# Mutational analysis of a minibinder against a RiboL-PSP-HEPN domain-containing protein

The starting design was a 63-residue, three-helix minibinder that rested mainly through its first two helices on the target, a RiboL-PSP-HEPN domain-containing protein from Bacillota. Every structure and binding outcome described here was predicted by computation, and none was measured.

Target sequence, possibly a single domain: MSPRSSAVVFDTDKIAEAVEKIAQTVSSDISYPEIPEELFEVFAYLPELFQDGDEERYIEALSLAMQTSYENGLYQFAYMQYHMLFMTAIYFVLLKLYVLHHDEMDQALYYLLKDRYNEFFGKENTKDRQLYFGSFAAIGESDVFKLLHIVGMDTNLEGELKKLVKERNDYAHANGRLLLTSEEFFLEKIRNFNHCIDRVFALIKHDILQLYTSTLNDPDFYDPDIRAYLDPVQQIQEEIVKKYSFSRFELNWCRKFNIKQLESSENYASKKELHIALSKYYKELKSEL

Starting binder sequence: MDILAEIILRLLLQYIKVSSSSSSSSSERAKIKDVLLYFLRRFVRRYGEEGLEAVEPVLRFIR

The two are predicted to dock like this:
């Protein structure tokens, strides 16, 4: 093979170097810091597939920054990157709610943004009223959580979410003070994020299952003569997982749906084929590439 | 610098250490494996067959 494709070769060479270094490390008594389990939890709430590669790179940059900050004992900075990953997961939830509860979400955005409402939907109107997860960053973080009232957020969860914003603001001030100097205290704060995102996901579970089942019942999705992709796994990947930014938890909920509930519906065989394809996709995520 | 490759390298090093330690739990290994696979899938999707060939030894190891 010609060495003229150095960019891709450089990336693969770095992985090969890692394997060789790991072989040497196993034969030596080297200690290096381990990333605690708490810092891995957010990724189960983030999308499995992305419509835009910039979204992938953003999450990757935050992940590396968080990991390297933690490795160097810079807990306040690792906290800040984790907060950004947490908000990213929340913003993807809000995107799904905009699809599911369009008129209510649109009305709420109108009131929250006031004079800025028309600016919210895109800088040069290159796409009609297109949102991406980062659009919600235009709303103050304590205000953006108010959108979750549409799915029944109670005052307790709202209070916990507001507390997270207040604490992040306290850590972000350039006041010459580092407040997160203890690993145990840092991990306590990370557990608070993980608890809150889990509670937010519990609020949307019913809606996600309804989105999934209503999509399965749509002829434009299931009918092999008119749907976008004939291959069922590709159809699921492109028209559900990527399109709605489904996380691993959301996929797990949908794969457990009892497909026999649609047994009497029109074209049940096509819907069952697609449901089986979702389960196959999920198993591939857990088992094999 | 390839950020994705750096993430994979760091996760792999930790997975190897946790897997060779008799004091680590199976739950800890499973969580690290899940995140490592999350980023490995992104690497393969981005770099195609060349990416898959590069990480194949890693995939065999973590199985």

Binder helix 1 ran from the target's Glu60 and Leu64 to its Tyr32 loop. Helix 2 covered the target's Phe40 and Phe43 and presented arginines to its Glu48, Glu56 and Glu60, while helix 3 touched only the target's Thr12.

## Hydrophobic positions on the three helices

The first mutant changed binder Leu4, which lay against target Glu60, to Arg. This mutation tended to worsen predicted binding and was dropped. No reliable bound arrangement emerged, so contacts could not explain the loss.

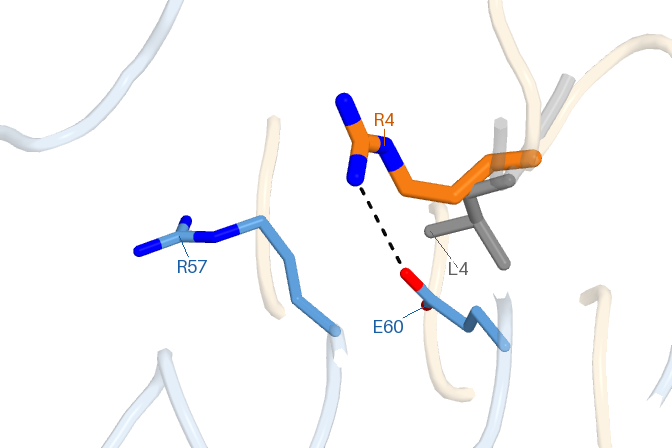
Leu4 to Arg beside target Arg57 and Glu60, with the old side chain gray, the new one orange and target residues blue. In every panel, a dashed line is a polar contact in that particular model; only those that persist from model to model count as bonds in the text.

Binder Phe61, in helix 3, had no consistent target contact and was mutated to Lys. Relative to the starting design, the modelled interaction became stronger, and Lys61 was kept. It only grazed target Val26, which hardly explained the gain, although lysine may have suited an exposed position better than an aromatic ring.

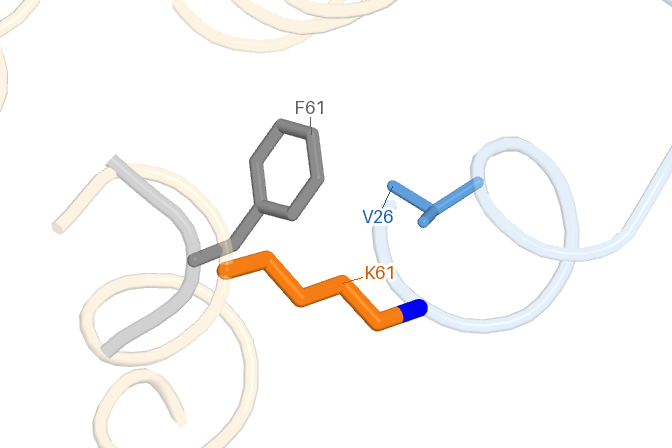
Phe61 to Lys near target Val26, with the old binder superimposed on the new pose.

Val35 to Thr altered a helix 2 residue resting on target Phe40 and Phe43. Predicted binding moved upward, and the mutation was carried forward. Threonine retained both contacts, suggesting that its valine-like shape preserved the fit, but the contacts did not reveal why a hydroxyl helped.

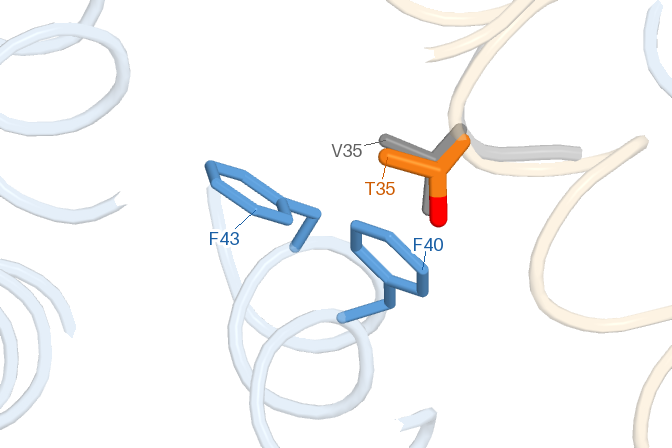
Val35 to Thr with target Phe40 and Phe43.

## Helix 1 and the turn into helix 2

The next mutant combined Glu6 to Gln with Ile16 to Leu. In the best design so far, binder Glu6 formed a salt bridge with target Lys21 and touched target Leu64, whereas Ile16 had no stable partner. When evaluated, the pair hurt computed binding and was discarded. Gln6 still met target Leu64 and Leu16 reached target Val26, but the salt bridge disappeared. That loss may have outweighed the added packing, though neither mutation was tested alone.

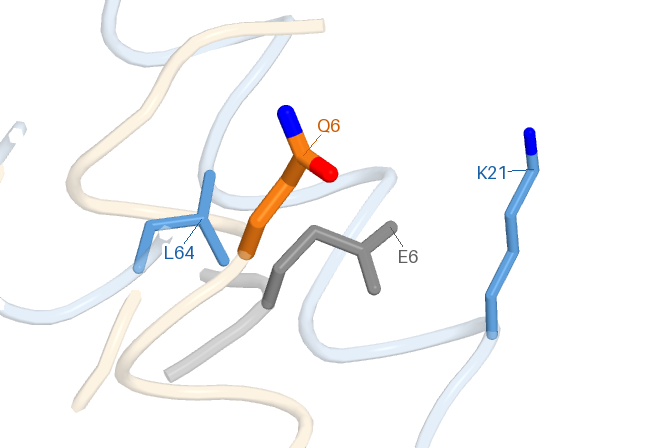
Glu6 to Gln with target Lys21 and Leu64.

Binder Ser25, a loop residue without lasting target contact, was changed to Thr. With this mutation, predicted affinity was roughly preserved, and serine was retained. Thr25 likewise found no partner, and although binder Glu28 lost its contact with target Glu37, the extra methyl group appeared to matter little.

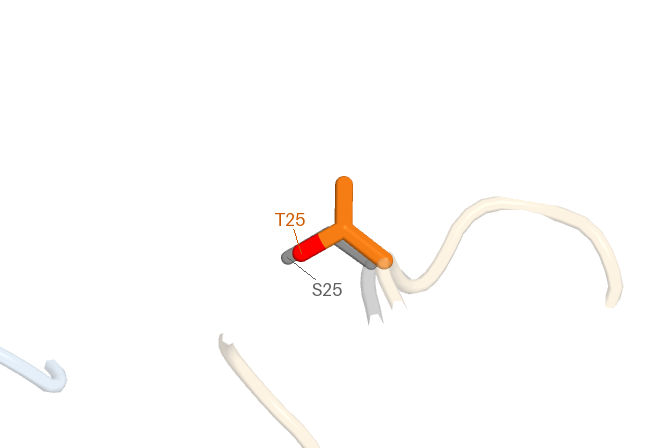
Ser25 to Thr, with no target residue near enough to draw.

Arg10 to Gln replaced a helix 1 side chain that lay against target Tyr32 and Leu64 and formed a salt bridge with target Glu71. This mutant was predicted to bind far worse, so arginine stayed. Gln10 made only a hydrogen bond to target Thr68, while binder Leu9 gained contact with target Ile22. The shorter, neutral side chain probably could not replace arginine's reach and charge.

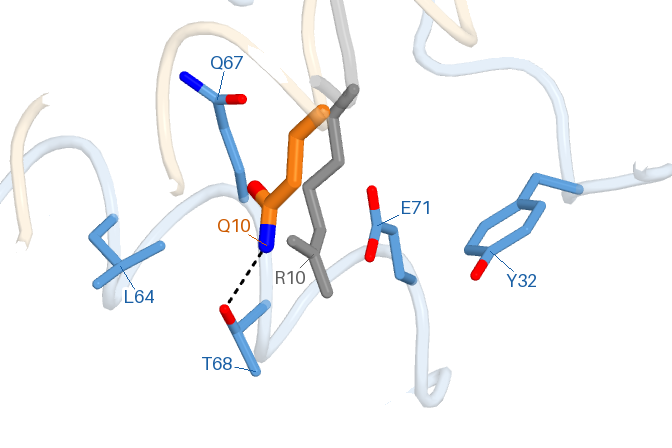
Arg10 to Gln among target Tyr32, Leu64, Gln67, Thr68 and Glu71.

Binder Glu28, which touched target Glu37 and sat near the like charge of target Glu34, was mutated to Asn. The change tended to weaken modelled binding and was not kept. Asn28 hydrogen-bonded to the target's Glu34 and to the backbone of its Ile35 and Glu37. However, binder Lys31 lost its salt bridge to target Glu37, and binder Arg10 left target Tyr32 and Leu64. These losses may have cost more than the new bonds provided.

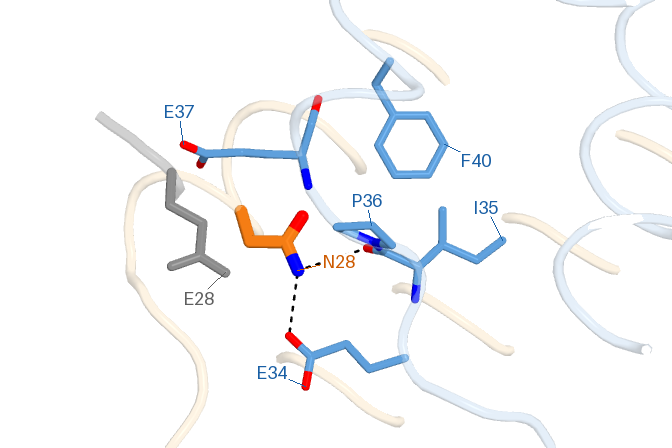
Glu28 to Asn with target Glu34, Ile35, Pro36, Glu37 and Phe40.

Lys17 to Leu was made together with Asp34 to Glu. Binder Lys17 had formed a salt bridge with target Glu34, while binder Asp34 touched target Arg248 and paired with target Lys286. Compared with the best design so far, the predicted interaction was stronger, and both mutations were adopted. The binder shifted, with Leu17 against the target's Val26, Tyr32 and Glu34, and the new glutamate bridging to both Arg248 and Lys286 of the target. Added hydrophobic packing, the longer acid's reach, or both could have been responsible.

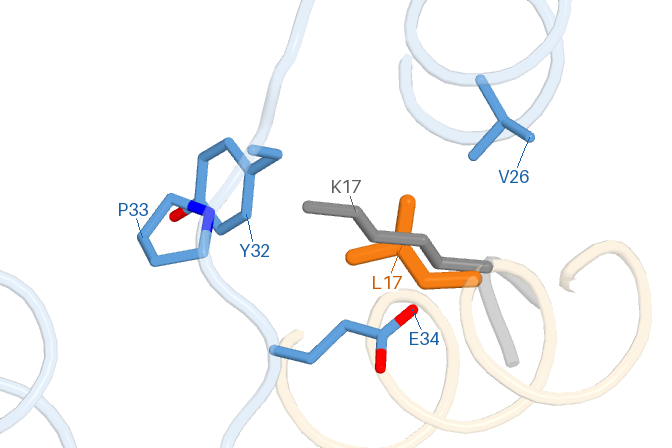
Lys17 to Leu with target Val26, Tyr32, Pro33 and Glu34, the old binder overlaid on the new pose.

## Contacts with the target's acidic and aromatic surfaces

Another mutant paired Arg42 to Met with Pro57 to Ala. Binder Arg42 had touched target Phe50 and formed a salt bridge with target Glu56, and binder Pro57 had rested on target Ala16 and Val19. Computed binding moved downward, and neither change was retained. Met42 contacted target Phe50 and Glu60 but carried no charge, and Ala57 held no regular contact. Either the missing salt bridge or the lost proline packing might have accounted for the decline.

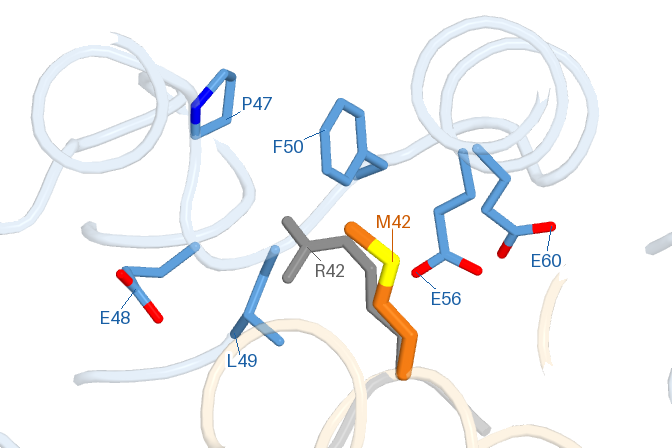
Arg42 to Met with target Pro47, Glu48, Leu49, Phe50, Glu56 and Glu60.

Binder Leu13, nestled against target Ile22 and Tyr32, was changed to Arg. On evaluation, this hurt predicted binding severely, and leucine was kept. Arg13 retained only the tyrosine contact, and the binder moved, separating its Asp2 from target Val9 and Phe10. A long, charged side chain was probably ill suited to this hydrophobic patch.

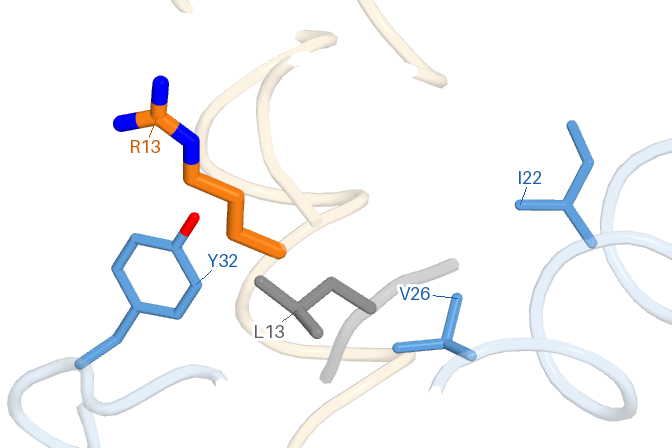
Leu13 to Arg with target Ile22, Val26 and Tyr32.

Arg42 to Ile revisited the binder residue that engaged target Phe50 and Glu56. Where this single mutation was made, expected affinity fell sharply, and it was rejected. In a shifted pose, Ile42 merely brushed target Glu56 and Glu60. Together with the methionine mutant, this suggested that the acidic site preferred a long, positive side chain to a hydrophobic one.

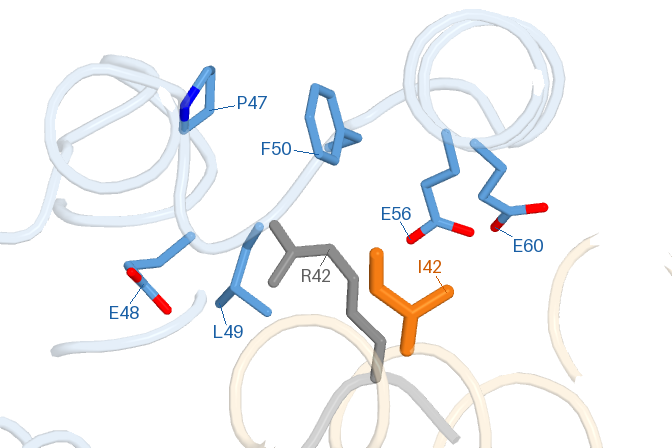
Arg42 to Ile with target Pro47, Glu48, Leu49, Phe50, Glu56 and Glu60.

Ala5 to Ser was combined with Phe39 to Asn. Binder Ala5 had scarcely reached target Ile15, while binder Phe39 lay against target Phe43. The double mutant bound far worse in the model and was set aside. The pose changed, and Ser5 settled against target Ile15, but Asn39 had no persistent partner. Lost aromatic packing was a plausible cause, although the two effects were not separated.

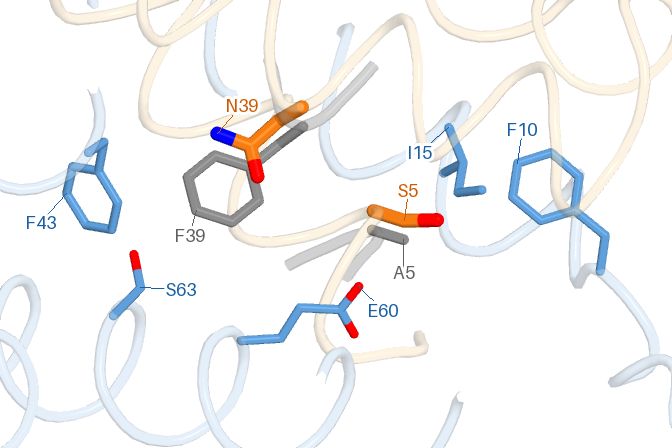
Phe39 to Asn and Ala5 to Ser with target Phe10, Ile15, Phe43, Glu60 and Ser63.

## The binder's N-terminus and the ends of helix 2

Met1 to Lys accompanied Tyr47 to Phe. Binder Met1 had touched target Lys14, and binder Tyr47 had covered target Val9 and Phe10. The combination worsened predicted binding greatly and was dropped. Lys1 made no stable contact, and Phe47 kept only target Phe10. Repulsion between the lysines or removal of the tyrosine hydroxyl may have contributed, but neither was isolated.

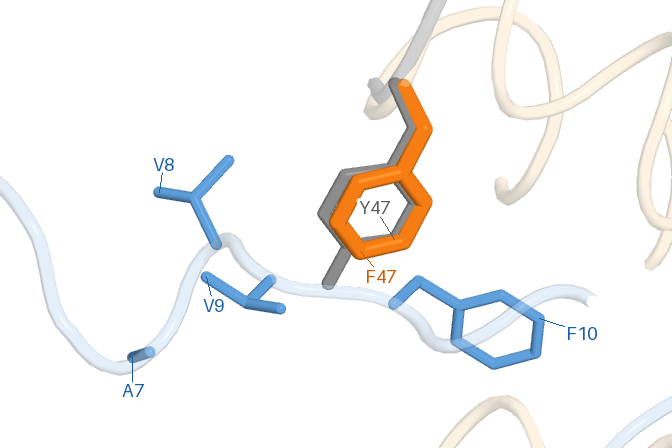
Tyr47 to Phe with target Ala7, Val8, Val9 and Phe10.

Ile3 to Val was paired with Glu28 to Lys. Binder Ile3 had contacted target Glu60 and Leu64, and binder Glu28 still lay beside target Glu34 and Glu37. Relative to the best design so far, the computed interaction grew stronger, and both mutations were kept. Val3 preserved the isoleucine's contacts. Lys28 formed a salt bridge with target Glu34, hydrogen-bonded to the backbone of target Ile35, and lay along target Pro36 and Glu37. Turning repulsion into attraction, which neutral asparagine could not do, was a likely explanation, though Val3 may also have contributed.

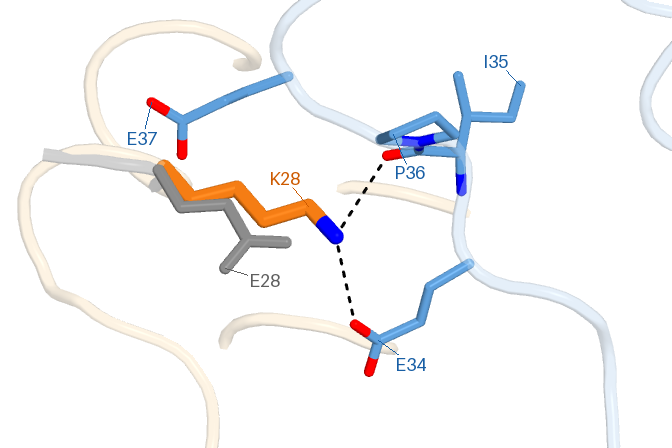
Glu28 to Lys with target Glu34, Ile35, Pro36 and Glu37.

## The interface as a whole

The best design overall carried Ile3 to Val, Lys17 to Leu, Glu28 to Lys, Asp34 to Glu, Val35 to Thr and Phe61 to Lys. It was predicted to bind far better than the starting design, with a confidently modelled interface.

Final binder sequence: MDVLAEIILRLLLQYILVSSSSSSSSSKRAKIKETLLYFLRRFVRRYGEEGLEAVEPVLRKIR

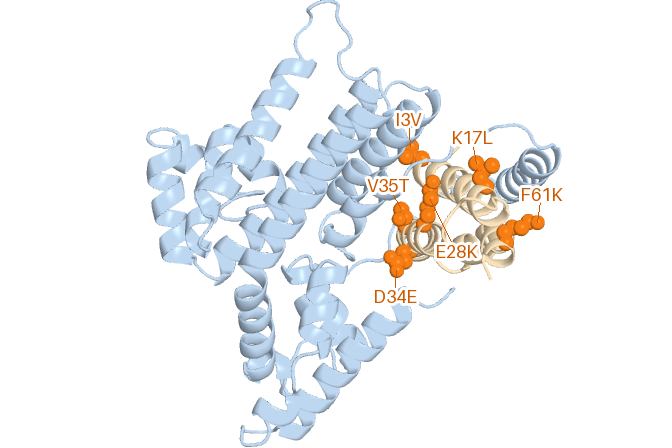
The final complex, with the target pale blue, the binder pale orange and side chains that differ from the start as orange spheres.

The predictions favored hydrophobic packing bordered by complementary charges. For packing, they favored binder Leu13 against target Ile22 and Tyr32, a compact Thr35 against target Phe40 and Phe43, and, on the evidence of double mutants, a hydrophobic Leu17 and an aromatic Phe39. For charge, they favored binder Arg10 facing target Glu71, Arg42 near target Glu56 and, less certainly, Lys28 beside target Glu34. They disfavored arginine at binder positions 4 and 13, the neutral replacements tried at 10, 28 and 42, and combinations that stripped packing from Met1, Phe39, Tyr47 or Pro57.